Shaping a minibinder for a TetR family regulator

An arginine juts from a helix of the target, a TetR family transcriptional regulator, offering a binder both a charged tip and a long stem to lie against. The rest of the site includes hydrophobic helix faces and a loop carrying acidic residues. All structures and binding outcomes described here are computed rather than measured.

Target sequence: MTGTWRHLPATARAIAVTATAAVTAAQARDGQAYDEAVVGLAVDERCGLVLGGVVRLLLEESHPDGLTGDDIRQVLTRCVQGATRWRSDVDPHVVLVLLAGALGVYDPEGDESPPDASALARHAPLLVADLLATTNVPFDDYLAAAFTEIERTERQD

Starting binder, 66 residues: RSAMERRYPTPRAQRRMIRILQQVLEEDPEEVVAAFKTMGLSDESARRLLERLHRIARRLIRRLRQ

Modelled complex:
């Protein structure tokens, strides 16, 4: 990690380290490491933005012919089922919001009880880890692509 | 410009997303509830999750049809 991200500004490196720790803990199903890493994710909303970008890239790559409504339901169900085997605090509503947000179709103003930043941080790496299990591409590649996409989008705005 | 406009900038992209959201709304609700219950949800909780999914889908279809 540190060697891969040494050329980034300090804030981007901190985001990358924090996101990687959380995703790695989720892949290992390490409850203590996960709890520790998630604290850092909740502090900086840019971590959520980056992980949301990773989710989108993974969804697009795993469904190159396009997503269907059934695909969205299957990802939600599989993620929650896998995560509840080692977590007791999984809320499917939060995972649903993360999926909708990654697809650009979530409007928090239209939601009576939108998840807060802490809830989103506790669930985003679970979804990322679930999607990563469907590919042989390492997390670092998706993370780098997500940073590139966010930088491009900010310049166009 | 909203994230939605950046992500779905063309009429073709918008129509494709509307189709996906319509498929979500058209699935048999009893089949979806049954699938949600495999996550360990009660019948009531599975139905609340489905209601939230449908609200998200309907709201976005309205916005994409501008």
């Amino acid at each position: 990690m540190t060697g891969t991200w040494r050329h980034l500004p300090a804030t981007a490196r901190a985001i990358a380290v924090t996101a990687t720790a959380a995703v790695t803990a989720a892949q290992a199903r390490d409850g203590q490491a996960y709890d520790e890493a998630v604290v850092g994710l909740a502090v900086d909303e840019r971590c959520g933005l980056v992980l949301g970008g990773v989710v989108r890239l993974l969804l697009e790559e795993s469904h190159p012919d396009g997503l269907t409504g059934d695909d969205i339901r299957q990802v939600l169900t599989r993620c929650v089922q896998g995560a509840t085997r080692w977590r007791s605090d999984v809320d499917p509503h939060v995972v649903l919001v993360l999926l909708a947000g990654a697809l650009g179709v979530y409007d928090p103003e239209g939601d009576e009880s939108p998840p807060d930043a802490s809830a989103l941080a506790r669930h985003a790496p679970l979804l990322v880890a679930d999607l990563l299990a469907t590919t042989n591409v390492p997390f670092d590649d998706y993370l780098a692509a997500a940073f590139t996409e966010i930088e491009r989008t900010e310049r166009q705005d | 410009r909203s994230a939605m406009e950046r992500r779905y900038p063309t009429p073709r992209a918008q129509r494709r997303m509307i189709r996906i959201l319509q498929q979500v709304l058209e699935e048999d609700p009893e089949e979806v509830v049954a699938a949600f219950k495999t996550m360990g949800l009660s019948d009531e909780s599975a139905r609340r999750l489905l209601e939230r999914l449908h609200r998200i889908a309907r709201r976005l279809i309205r916005r994409l049809r501008q």

Mutations always refer to the binder. Each variant is compared with the parent sequence, meaning the best design up to that point.

Variant 1. Modeling A35E+S45E against the target places it far above the parent sequence. In binder helix 3, A35 simply rests against target R73, whereas E35 forms a salt bridge with it and both touches and hydrogen-bonds to target T77. Binder L53 also reaches R73, while position 45 makes no lasting contact in either form. Glutamate complements this polar patch, but the gain cannot be assigned to either mutation alone. Both are carried forward.

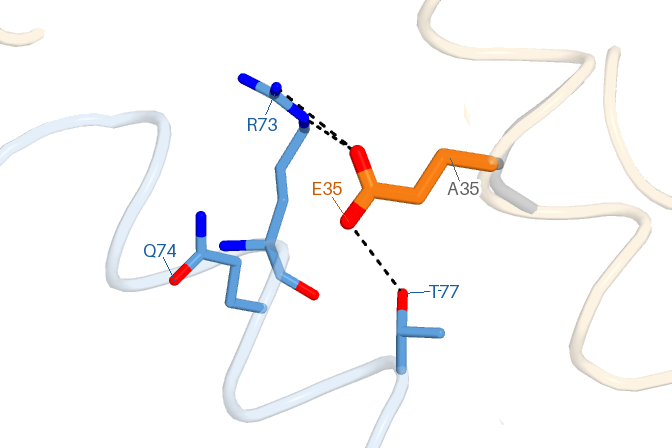
A35E beside target R73, Q74 and T77, with the old side chain gray, the new one orange and target residues blue. Each close-up shows one of several predicted models, with close polar atoms joined by dashes; some don't hold up in repeat predictions, and the text doesn't count them.

Variant 2. Think of V24L+E27A as an upgrade to predicted binding. Leucine lies against target G69, as valine does. Alanine gives up a salt bridge to target R73 but takes a negative charge away from target D70, and binder T38 loses its backbone hydrogen bond to target Q81. Fuller packing or reduced repulsion may outweigh those losses. Both mutations join the parent sequence.

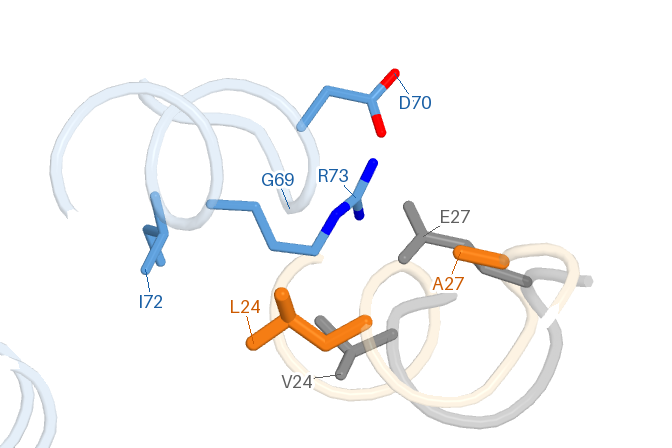
V24L+E27A with target G69, D70, I72 and R73.

Variant 3. When A3P is modeled, the stability of the complex is essentially unaffected. Alanine only grazes target G104, and proline has no persistent partner, so there seems little to lose. The parent keeps A3.

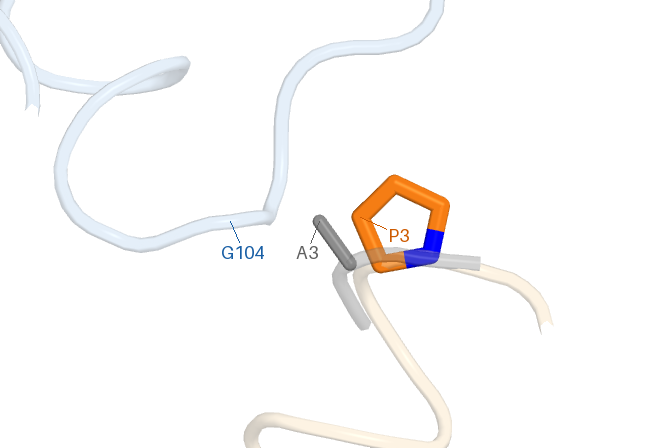
A3P near target G104.

Variant 4. With R6F, predicted binding worsens. The arginine in binder helix 1 leans on target T153, while phenylalanine finds no stable contact. A long, flexible, polar side chain probably suits this spot better than a rigid ring. R6 stays.

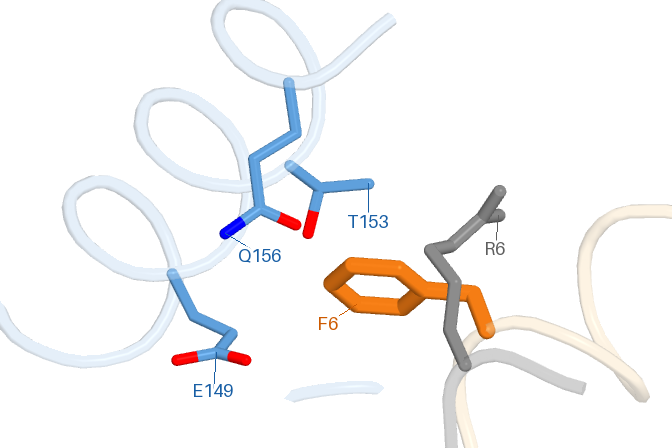
R6F with target E149, T153 and Q156.

Variant 5. Swap in Y8L and the design ends up a weaker binder in the prediction. Tyrosine, on a binder loop, hydrogen-bonds to the backbone of target L103 and sits against target V105. Leucine loses the bond and scarcely reaches V105, and binder R7 parts from target R56. Tyrosine's reach and hydrogen bonding likely help seat this loop, and it is retained.

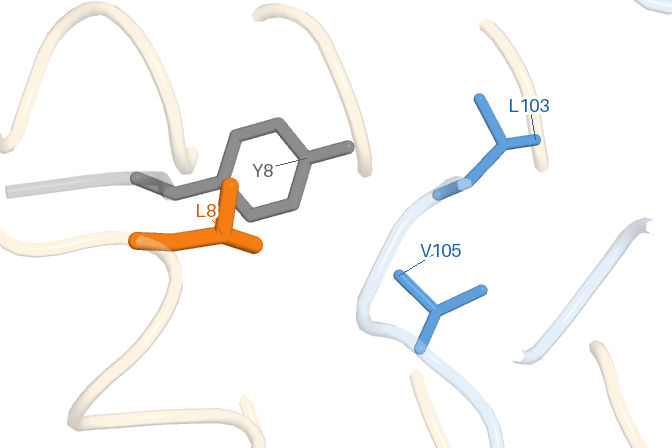
Y8L with target L103 and V105.

Variant 6. The prediction for L60A puts it above the parent sequence. Both side chains contact target V105 from binder helix 4, but with alanine present, binder M4 meets V105 and binder Y8 ceases to. The smaller residue may let the binder settle differently around this target loop. L60A is carried forward.

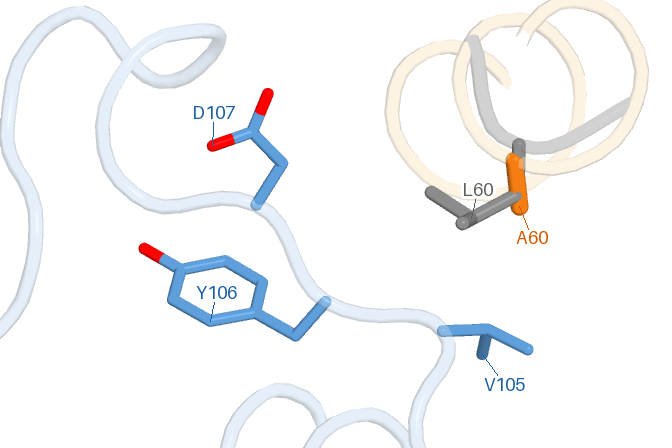
L60A with target V105, Y106 and D107.

Variant 7. Regard R16E as neutral for predicted binding. Neither residue steadily engages the target from this position in binder helix 2, which probably explains why even a charge reversal is tolerated. The mutation is not kept.

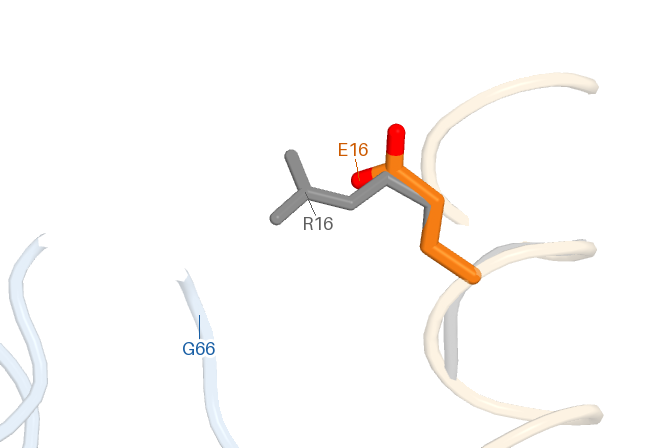
R16E near target G66.

Variant 8. Modeling L49H+R52E leaves the complex about as stable as before. Binder H49 keeps leucine's contact with target P92 and trades target H93 for L76 and L96. Binder E52 still hydrogen-bonds to H93 but lacks arginine's links to target L96, D111 and S113. A new salt bridge from binder R55 to target E112 may help compensate. The parent is unchanged.

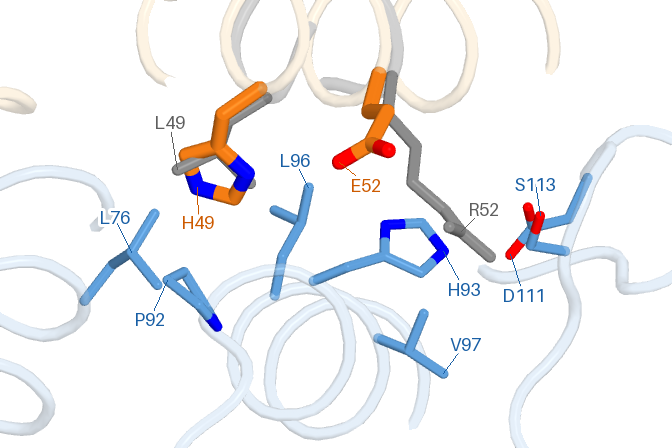
L49H+R52E with target L76, P92, H93, L96, V97, D111 and S113.

Variant 9. For I56V+A60L, computed binding worsens sharply. Binder I56 fits against target L96 and Y106, whereas the shorter valine only skims target V105. Leucine at 60 still touches V105, but binder M4 loses that residue, and binder R6 and M39 lose target T153 and L76, respectively. Undoing the favorable L60A plausibly accounts for part of the drop. Neither mutation is kept.

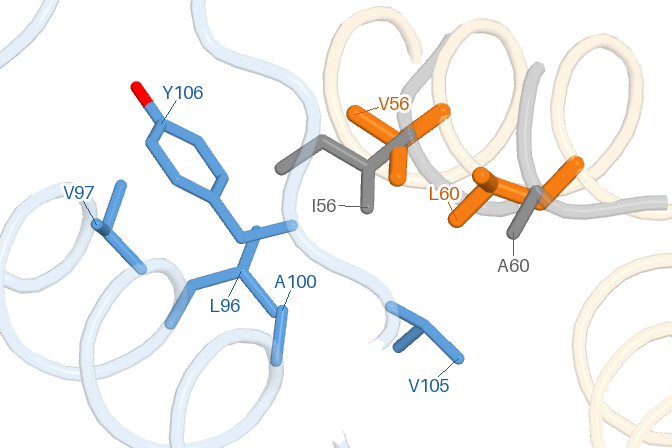
I56V+A60L with target L96, V97, A100, V105 and Y106.

Variant 10. Introduce I56V+I61V and the design is expected to bind much like the parent sequence. Here binder V56 loses target L96 but holds Y106, and position 61 has no regular contact either way. Valine at 56 thus seems tolerable alongside A60, suggesting that the previous drop comes from L60 or from its pairing with V56. The parent stands.

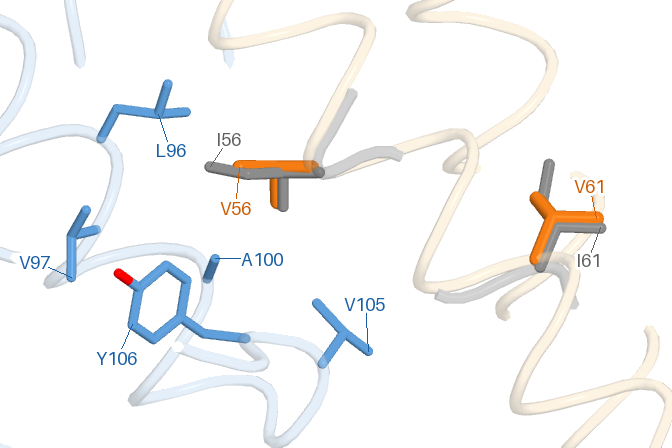
I56V+I61V with target L96, V97, A100, V105 and Y106.

Variant 11. Modeled against the target, E35K+F36I comes out level with the parent sequence. Lysine forfeits the salt bridge to target R73 and the hydrogen bond to target T77, and isoleucine lacks phenylalanine's packing against target R73 and L76. New contacts may offset this, as binder L24 reaches target I72 and R73 and binder M17 reaches target L103. The pair is set aside.

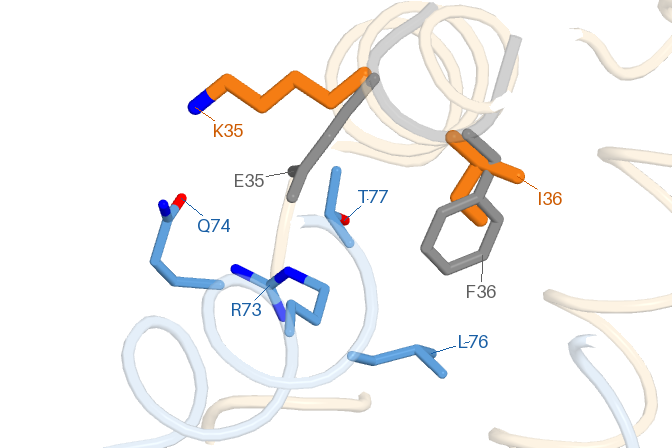
E35K+F36I with target R73, Q74, L76 and T77.

Variant 12. Think of E35D as a neutral mutation for computed binding. Aspartate keeps the charge but is one carbon shorter, and it only brushes target R73 and T77. Glutamate's bonds to them therefore look dispensable in this parent, a reason for caution in interpreting variant 1. E35 remains.

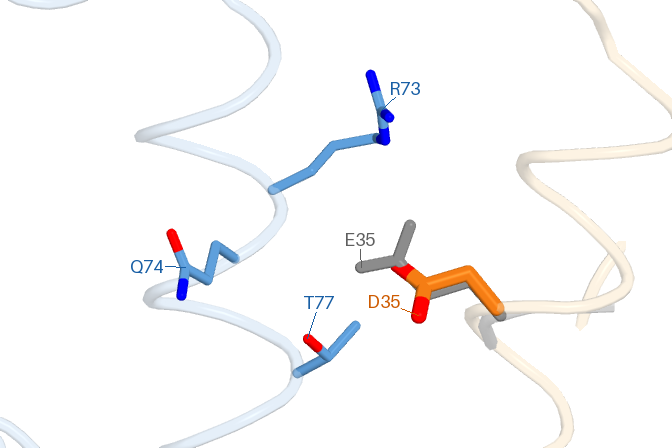
E35D with target R73, Q74 and T77.

Variant 13. When R7Y+A27K is modeled, the complex is neither clearly stabilized nor destabilized. Tyrosine keeps arginine's contact with target R56 without the like charge, and adds target L103 and G104. Lysine, unlike alanine, forms a salt bridge with target D70, but it also lies against the positive target R73. Attraction and repulsion may cancel, and neither mutation is adopted.

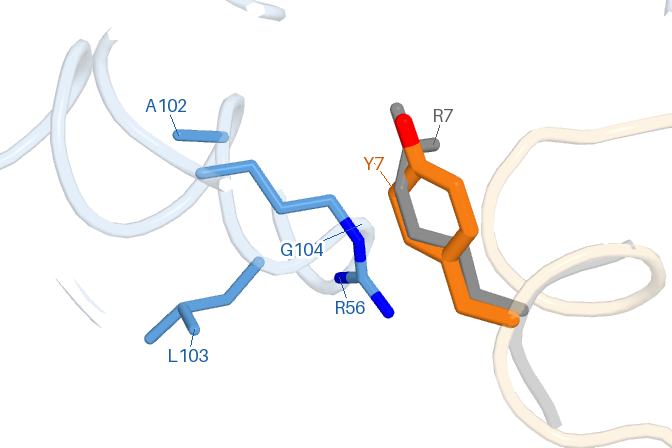
R7Y with target R56, A102, L103 and G104.

Variant 14. With A3S, predicted binding holds. Serine, like alanine, makes only glancing contact with target G104, so its hydroxyl appears to add nothing. The parent again keeps A3.

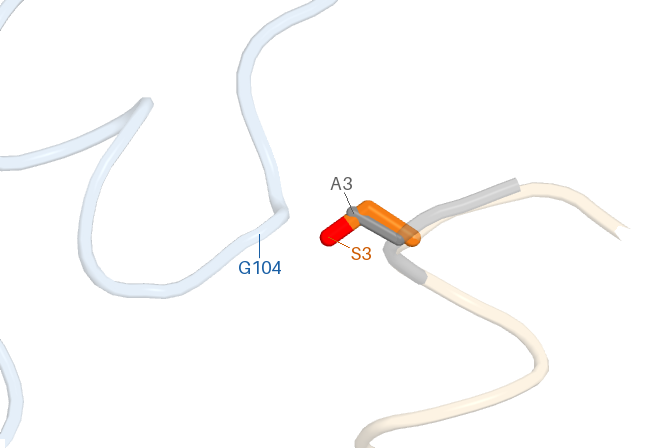
A3S near target G104.

Variant 15. Swap in R1V+R7F and the design is predicted to bind about as well as the parent sequence. Binder position 1 has no settled partner before or after. Phenylalanine at 7 removes the like charge beside target R56 and extends the contact to target L103 and G104, with no evident benefit. The pair is not carried forward.

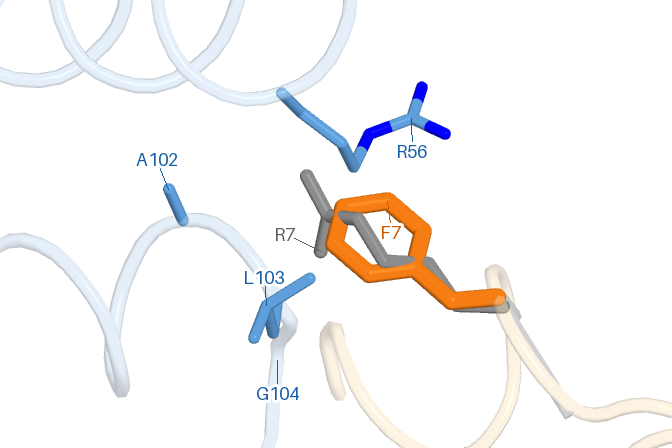
R7F with target R56, A102, L103 and G104.

Variant 16. The calculation for R7Y alone places it level with the parent sequence. The ring again covers target R56, L103 and G104, where arginine meets only R56. These contacts do not explain the lack of improvement, but the result suggests that K27 is not hiding a gain in variant 13. R7 stays.

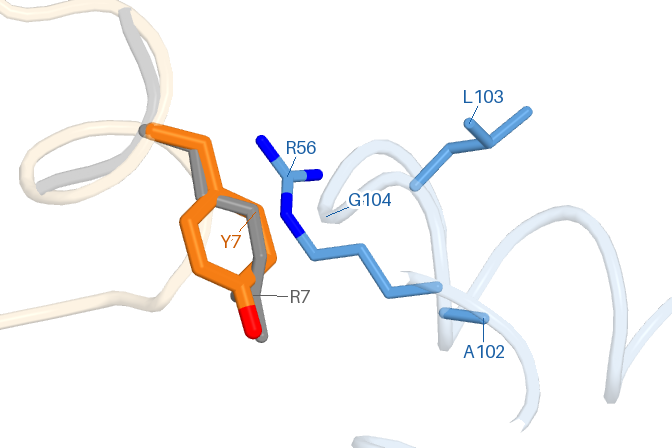
R7Y beside target R56, A102, L103 and G104.

Variant 17. Consider E35N neutral for modeled binding. Asparagine loses glutamate's bonds to target R73 and T77, keeping only a faint touch on T77. Binder M39 leaves target L76, while binder M17 and L24 pick up target L103 and R73, respectively. Negative charge at 35 again appears optional, and the parent is retained.

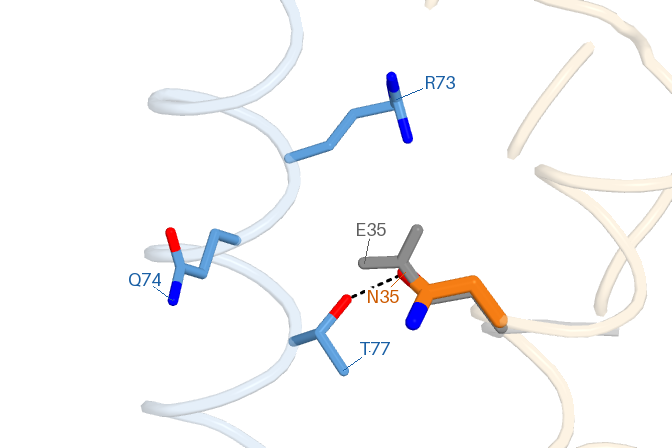
E35N with target R73, Q74 and T77.

The best design overall is variant 6, which carries V24L+E27A+A35E+S45E+L60A. It is predicted to bind far better than the start, and its interface is modeled with confidence.

Final sequence: RSAMERRYPTPRAQRRMIRILQQLLEADPEEVVAEFKTMGLSDEEARRLLERLHRIARRAIRRLRQ

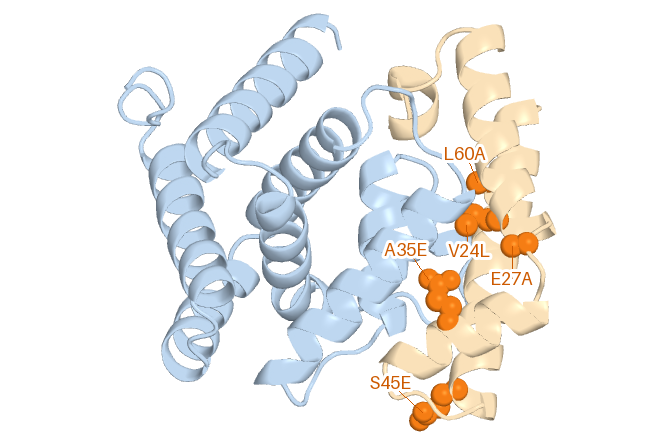
The final complex, with the target pale blue, the binder pale orange and side chains that differ from the start as orange spheres.

Against this target, the predictions favor a hydrophobic center bordered by polar contacts. Binder F36, M39, L41, L49, L53 and I56 cover the surface around target L76, P92, L96 and Y106, while binder R52, R59 and R63 pair with the acidic target D111 and D107. Several of these positions are untested, and F36, L49 and R52 can be replaced in the pairs tried without a clear predicted cost.

The clearest preferences in the binder come from single mutations: arginine at 6 beside target T153, a hydrogen-bonding tyrosine at 8 beside target L103, and a small alanine at 60 beside target V105. The predictions also favor binder L24 with A27, and E35 with E45, though only as pairs, and position 35 accepts other polar residues. The changes tried at binder positions 3, 7 and 16 make little difference. The choices to avoid, according to the predictions, are phenylalanine at 6, leucine at 8 and leucine at 60, especially together with valine at 56.